Q: The target is the chemotaxis protein CheW from Ectothiorhodospira: MNLVKSHDTHQESGEDNADALSQYLSFQIKGESYAIGILSIREIIQYGRVTSVPMMPDFIHGVINLRGAVVPVIDLARRFGKSATQINRRTCVVLIELPNEGGENETQLLGLLVDTVNEVVDIPPEAVLPPPAFGSRIRSDFILGMGKLADDFIIVLNVPRILSRGDMEWVNQLDHSALKADAN

The starting binder is a nanobody: QVQLVESGGGLVQAGGSLRLSCAASGATFSELSFTWFRQAPGKEREFVAAVSSDGGFTTYLPSVKGRFTISRDNAKNTVYLQMSSLKPEDTAVYYCGGDEYGSISLGPNPDYWGQGTQVTVSS

Predicted complex (target, then binder):
Amino acid sequence: MNLVKSHDTHQESGEDNADALSQYLSFQIKGESYAIGILSIREIIQYGRVTSVPMMPDFIHGVINLRGAVVPVIDLARRFGKSATQINRRTCVVLIELPNEGGENETQLLGLLVDTVNEVVDIPPEAVLPPPAFGSRIRSDFILGMGKLADDFIIVLNVPRILSRGDMEWVNQLDHSALKADAN
Amino acid sequence: QVQLVESGGGLVQAGGSLRLSCAASGATFSELSFTWFRQAPGKEREFVAAVSSDGGFTTYLPSVKGRFTISRDNAKNTVYLQMSSLKPEDTAVYYCGGDEYGSISLGPNPDYWGQGTQVTVSS
Repeated sequence: MNLVKSHDTHQESGEDNADALSQYLSFQIKGESYAIGILSIREIIQYGRVTSVPMMPDFIHGVINLRGAVVPVIDLARRFGKSATQINRRTCVVLIELPNEGGENETQLLGLLVDTVNEVVDIPPEAVLPPPAFGSRIRSDFILGMGKLADDFIIVLNVPRILSRGDMEWVNQLDHSALKADAN
Repeated sequence: QVQLVESGGGLVQAGGSLRLSCAASGATFSELSFTWFRQAPGKEREFVAAVSSDGGFTTYLPSVKGRFTISRDNAKNTVYLQMSSLKPEDTAVYYCGGDEYGSISLGPNPDYWGQGTQVTVSS
């Protein structure tokens, strides 16, 4: 039998999984709109209690204690080579989950500091166009593609590429060190 | 203990309207944010609409934007989902989720869950 019953996506939840793959959270960094796939996003947190950690790269804003977990917060504006995010009432932390390459089947929680969160938008996969060859105001490896919206384009971020392996290793070490220092 | 109780579900013809309610108790209501989720048969639970604790931020699943409105009434400790122009694909069990600490869940992992209310839209 050359027919695979798992290809019965016509009658299974596969179609709804494809719908979720087309959904993105839109947000702003320094007046420009960006998007991240909603499946990577756990929650949106209003900016609040953040613990500064000394001797950090400028794109590390600090850490938060989220229900017992230490979560590093990345200032995306600084990561993009812009001035630091200005904190106000609309400032949010977008909490994302990344695979932990440490091989423990755990995920790494990471907060992305953004100027404001806009909305959830639908961008079908065919409407995500290749990144521009030039003229990008941020590094091209941060860009998954250009999402076509009815009136405009939006930069779809390549979330795993925002931090390098070295950055992730450093961030993981920070989590443990910050917790021990606070405990003393 | 925070408790969330949904009500207002039922059977409605396509094009009709329903108003779901989520009554909250056991916490300071004004400190909670709320998210409506739904789960159709054979599908995963999906985000529908969310409202922040101060009411200043709302967001919607794109397929319901313009048809559904989330709101909160702090005097009644109740969150609403006003649903209009209902379609058969809106048929699902609708769940209220609540979060503390300024969090707004877009994934199906809020701090608190209600037990759900059935909405059925007939053609």

A: All structures and outcomes here are computed predictions, with no experimental confirmation.

Q: With each chain numbered sequentially, does proline in place of the binder's Leu106 improve recognition of the target?

A: No, predicted recognition worsens greatly. Leu106, in CDR3, rests against the target's Ile38 and Ile44 and forms a backbone hydrogen bond with its Arg42. The mutant has no reliably predicted binding position. Proline lacks an amide hydrogen and restricts the backbone, so it probably disrupts that pairing.

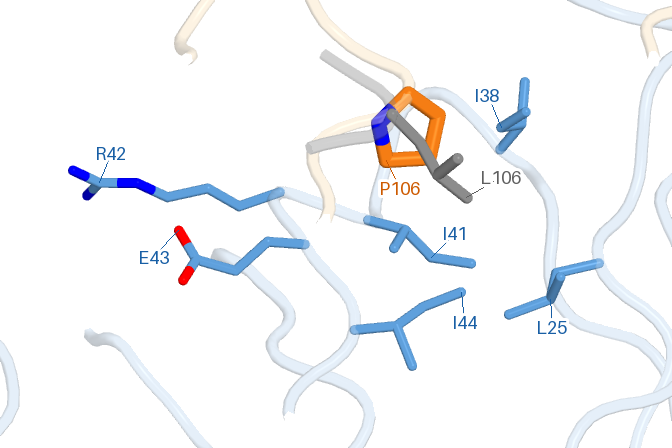
Proline in place of Leu106, overlaid on the earlier pose near target Ile38, Arg42 and Ile44, with the old side chain gray, the new one orange and target residues blue. Dashes in these pictures mark polar contacts in a single prediction; a bond that most other predictions lack is treated as absent in the text.

Q: Does serine in place of Thr59 reduce the binder's affinity?

A: Yes, predicted affinity falls sharply. Thr59, in CDR2, hydrogen-bonds to the backbone of target Val120, whereas the mutant cannot be placed with confidence. Serine keeps the hydroxyl but drops the methyl group, which suggests that nonpolar bulk matters here.

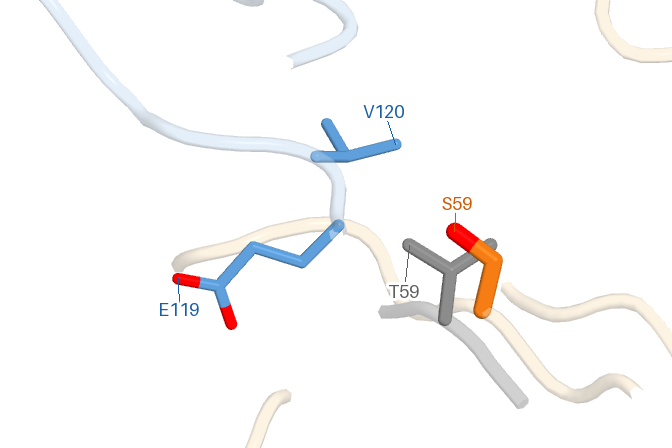
Serine in place of Thr59, beside target Glu119 and Val120.

Q: Does the mutant with asparagine in place of Gly102 and arginine in place of Ser103 hold on more tightly?

A: Seemingly yes, its modelled grip tightens. In CDR3, Asn102 keeps glycine's backbone hydrogen bond with target Gln46 and adds packing against that residue. Where Ser103 hydrogen-bonds to target Glu43, Arg103 forms a salt bridge and lies against both Glu43 and Ile45, though it also approaches the target's like-charged Arg67. Either edit could be responsible, and both enter the parent sequence, the best design so far.

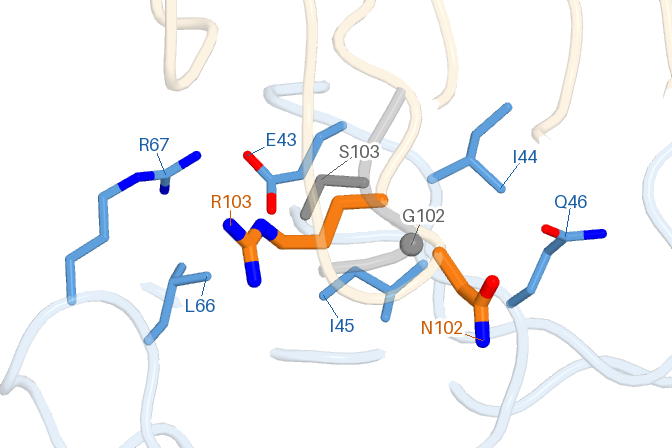
Asparagine in place of Gly102 and arginine in place of Ser103, with target Glu43, Ile45, Gln46 and Arg67.

Q: Consider leucine in place of Ser52 and asparagine in place of Asp111. Do they raise, lower or preserve binding?

A: They lower predicted binding severely. Ser52 in CDR2 only grazes target Gln46, as Asp111 in CDR3 does target Arg67, yet the mutant yields no dependable complex. Such light contacts do not explain the loss, and neither edit can be singled out.

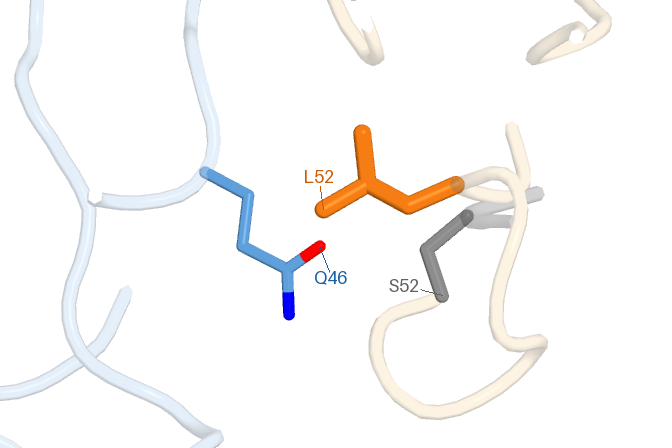
Leucine in place of Ser52, near target Gln46.

Q: Isoleucine in place of Leu106 would impair recognition. True?

A: Not true; recognition is predicted to improve. In the parent sequence, leucine touches target Leu25 and Ile44. Isoleucine instead nestles among Ile38, Ile41 and Ile44, keeping the backbone bond to Arg42, while the binder's Gly107 gains a backbone bond with target Ile41. Branching nearer the backbone may fit this hydrophobic patch better. The edit is kept.

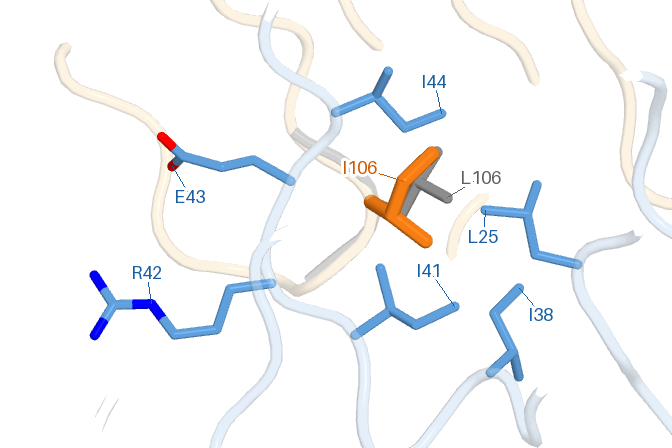
Isoleucine in place of Leu106, among target Leu25, Ile38, Ile41 and Ile44.

Q: Is the mutant with aspartate in place of Tyr101 a stronger binder than the parent sequence?

A: Yes, it is predicted to be stronger, and the edit carries forward. Neither residue at this CDR3 position makes a consistent contact with the target, so the contacts leave the gain unexplained.

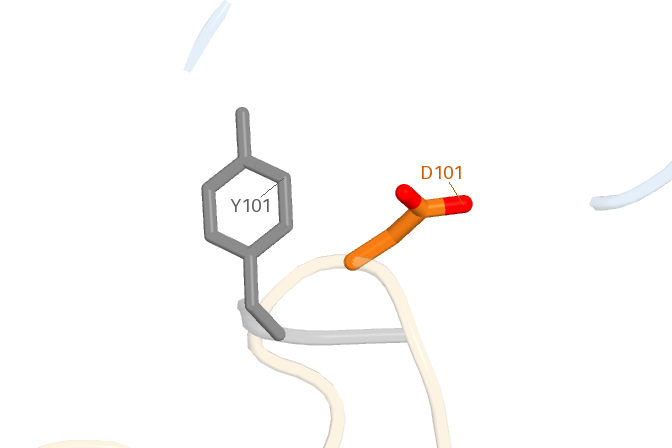
Aspartate in place of Tyr101, with no target residue close enough to draw.

Q: Does phenylalanine in place of Ile106 confer improved recognition?

A: No, computed recognition is far worse. Phenylalanine still meets target Ile38 and Ile44 and bonds to the Arg42 backbone, but it loses Ile41 and the binder shifts. The backbone bonds from binder Asn102 to target Gln46 and from binder Gly107 to target Ile41 disappear, as does Arg103's packing against target Glu43. The ring seems too bulky to fit without displacing the loop.

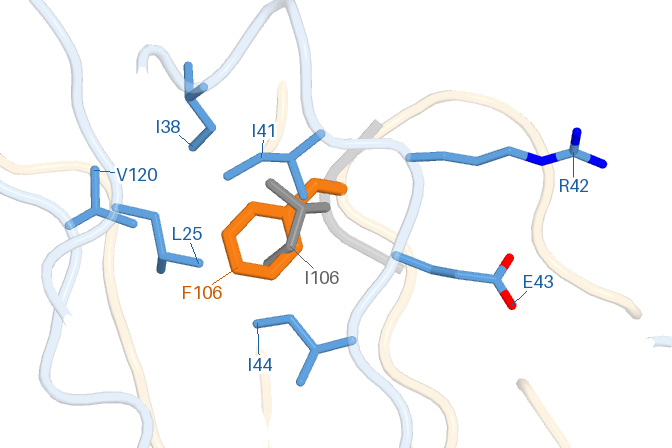
Phenylalanine in place of Ile106, with target Ile38, Ile41, Arg42 and Ile44.

Q: Does serine in place of Asn109 reduce affinity?

A: No, predicted affinity seems steady. Either residue at this CDR3 position merely brushes target Arg42, so there is apparently little to gain or lose. The parent sequence keeps Asn109.

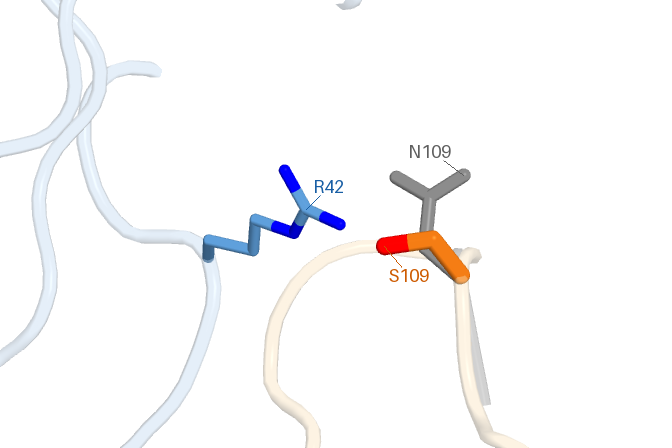
Serine in place of Asn109, near target Arg42.

Q: Does the mutant with tryptophan in place of Arg103 hold the target more tightly?

A: Seemingly not; its predicted grip loosens drastically. Arginine lies along target Glu43 and Ile45 and pairs its charge with Glu43. With tryptophan, no convincing arrangement emerges. A rigid, neutral ring presumably cannot stand in for a flexible, positive side chain beside that glutamate.

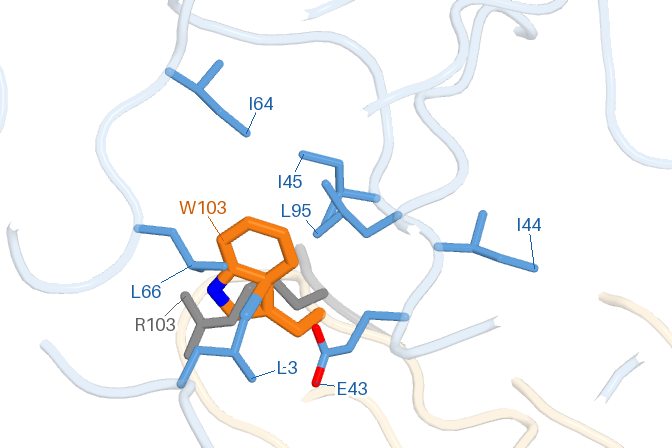
Tryptophan in place of Arg103, with target Glu43, Ile45 and Leu66.

Q: Consider asparagine in place of Gly107. Does it raise, lower or preserve binding?

A: It lowers modelled binding by a wide margin. Gly107, in CDR3, pairs backbone to backbone with target Ile41 and Arg42. Asparagine trades this for side-chain hydrogen bonds to the backbone of target Ile38 and Ile41, and the binder's Phe57 loses its packing against target Ile44. Glycine's small size and flexibility may be what permit the close pairing.

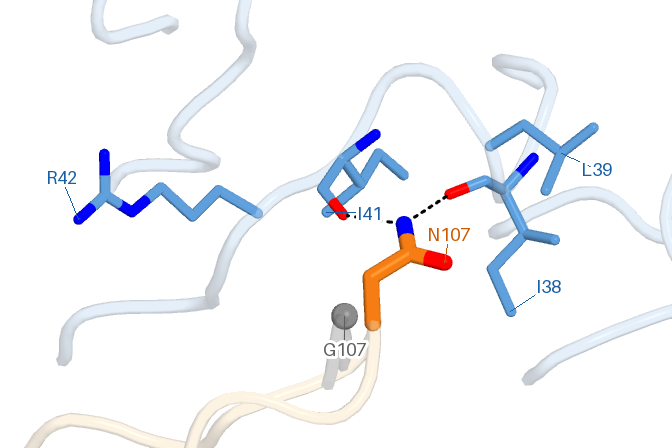
Asparagine in place of Gly107, beside target Ile38, Ile41 and Arg42.

Q: Proline in place of Gly107 would impair recognition. True?

A: True, predicted recognition suffers badly. Glycine's backbone bonds with target Ile41 and Arg42 give way to a complex too uncertain to interpret. Proline is rigid and cannot donate a backbone hydrogen bond, which fits the idea that this spot needs glycine.

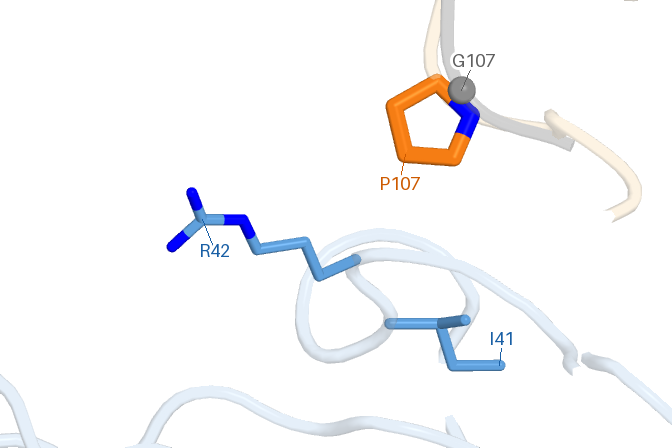
Proline in place of Gly107, next to target Ile41 and Arg42.

Q: Is the mutant with tryptophan in place of Ile104 a stronger binder than the parent sequence?

A: No, it is expected to be much weaker. Ile104, in CDR3, makes a backbone hydrogen bond with Ile44 on a target strand, and the mutant finds no trustworthy placement. Isoleucine favors an extended backbone, while the large indole may crowd the chains apart.

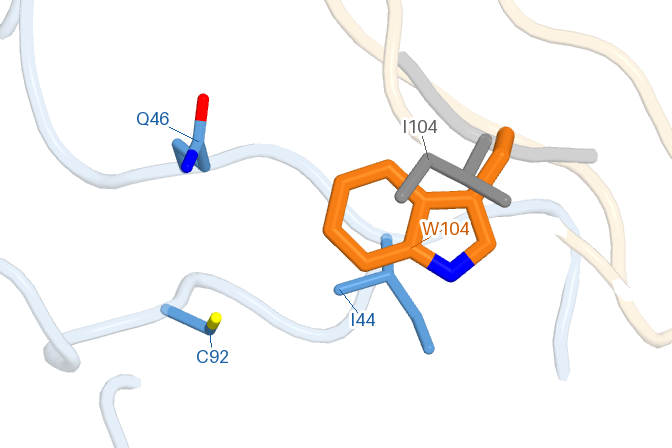
Tryptophan in place of Ile104, with target Ile44, Gln46 and Cys92.

Q: Do arginine in place of Ser105 and glutamine in place of Gly107 improve recognition?

A: No, recognition worsens greatly in the prediction. Ser105, in CDR3, only skims target Arg42 and Glu43, whereas arginine presses against Glu43 and forms a salt bridge, close to the target's positive Arg67. Gln107 swaps glycine's backbone pairing for side-chain bonds to the backbone of target Ile38 and Ile41, and binder Ile106 loses its backbone bond with target Arg42. The earlier Gly107 mutants make glutamine a plausible cause, but Arg105's own effect is unknown.

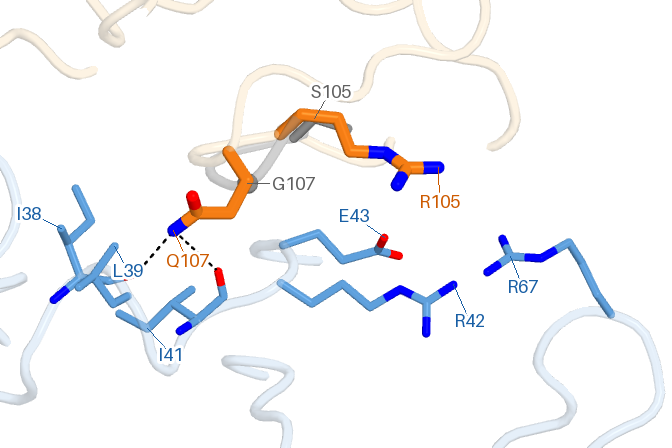
Arginine in place of Ser105 and glutamine in place of Gly107, with target Ile38, Ile41, Arg42, Glu43 and Arg67.

Q: Does phenylalanine in place of Arg103 reduce affinity?

A: Yes, computed affinity drops steeply. Phenylalanine cannot reproduce arginine's salt bridge with target Glu43, and the mutant's position on the target is unresolved. As with tryptophan, a hydrophobic ring seems insufficient, even with target Ile45 nearby.

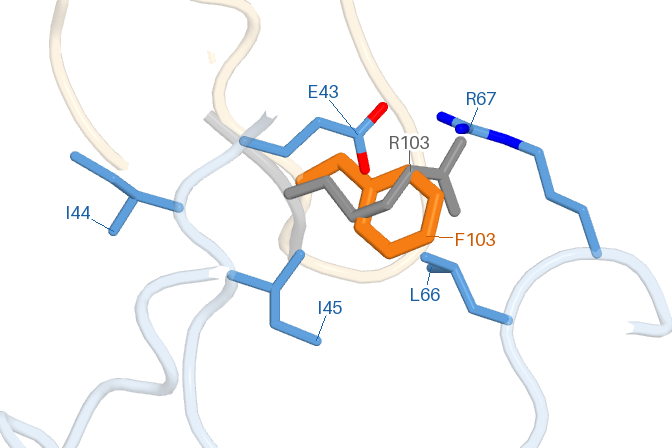
Phenylalanine in place of Arg103, near target Glu43, Ile45 and Arg67.

Q: Does the mutant with leucine in place of Thr59 hold on more tightly?

A: Seemingly yes, its predicted hold is firmer, and the edit is kept. In the parent sequence, Thr59 now makes only glancing contact with target Asn118, Glu119 and Val120. Leucine settles against target Leu25, Glu119 and Val120. Elsewhere, binder Ile106 gains contact with target Glu43, while Gly107 gives up its backbone bond to target Ile41. Together with the serine result, this suggests that nonpolar packing counts for more here than a hydroxyl.

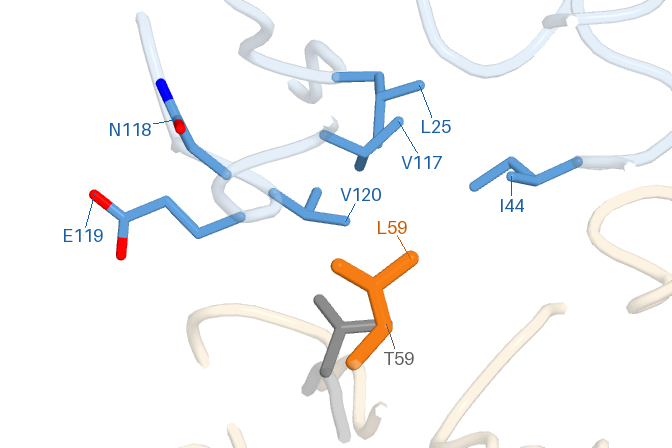
Leucine in place of Thr59, with target Leu25, Glu119 and Val120.

Q: Which design is best overall?

A: The one carrying Leu59, Asp101, Asn102, Arg103 and Ile106, predicted to bind far better than the starting nanobody: QVQLVESGGGLVQAGGSLRLSCAASGATFSELSFTWFRQAPGKEREFVAAVSSDGGFTLYLPSVKGRFTISRDNAKNTVYLQMSSLKPEDTAVYYCGGDEDNRISIGPNPDYWGQGTQVTVSS

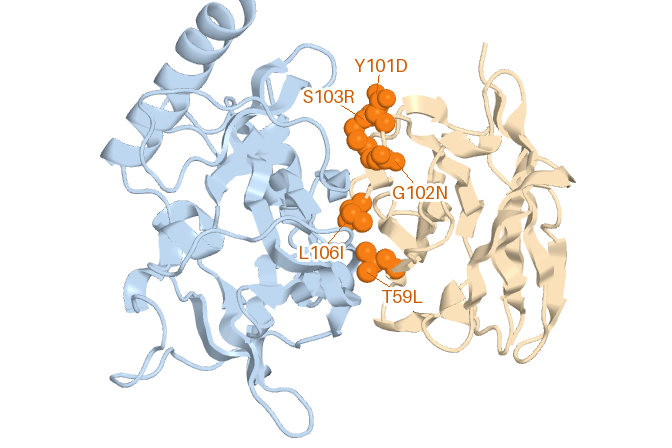
The whole final complex, with the target pale blue, the binder pale orange and side chains that differ from the start as orange spheres.

Q: What does this target want from a binder?

A: The predictions favor a CDR3 that pairs with the backbone of the target's strand, joining binder Asn102 to Gln46, Ile104 to Ile44, and Ile106 and Gly107 to Arg42. They prefer isoleucine at 106 for the hydrophobic patch, glycine at 107, and a long, positive side chain at 103 beside target Glu43 and Ile45, although the final model shows Arg103's packing without its salt bridge. Aspartate is favored over tyrosine at 101 for reasons that remain unclear.

Around target Val117 to Asp122, they favor nonpolar packing from the binder's Phe57, Leu59 and Pro62. Salt bridges from binder Lys65 to target Glu119 and from binder Asp111 to target Arg67 add charged contacts, though neither is tested alone.

They disfavor aromatic rings at 103 and 106, tryptophan at 104, proline at 106, serine at 59 and every replacement tried for Gly107. New side-chain contacts do not appear to make up for losing the close backbone fit along that strand.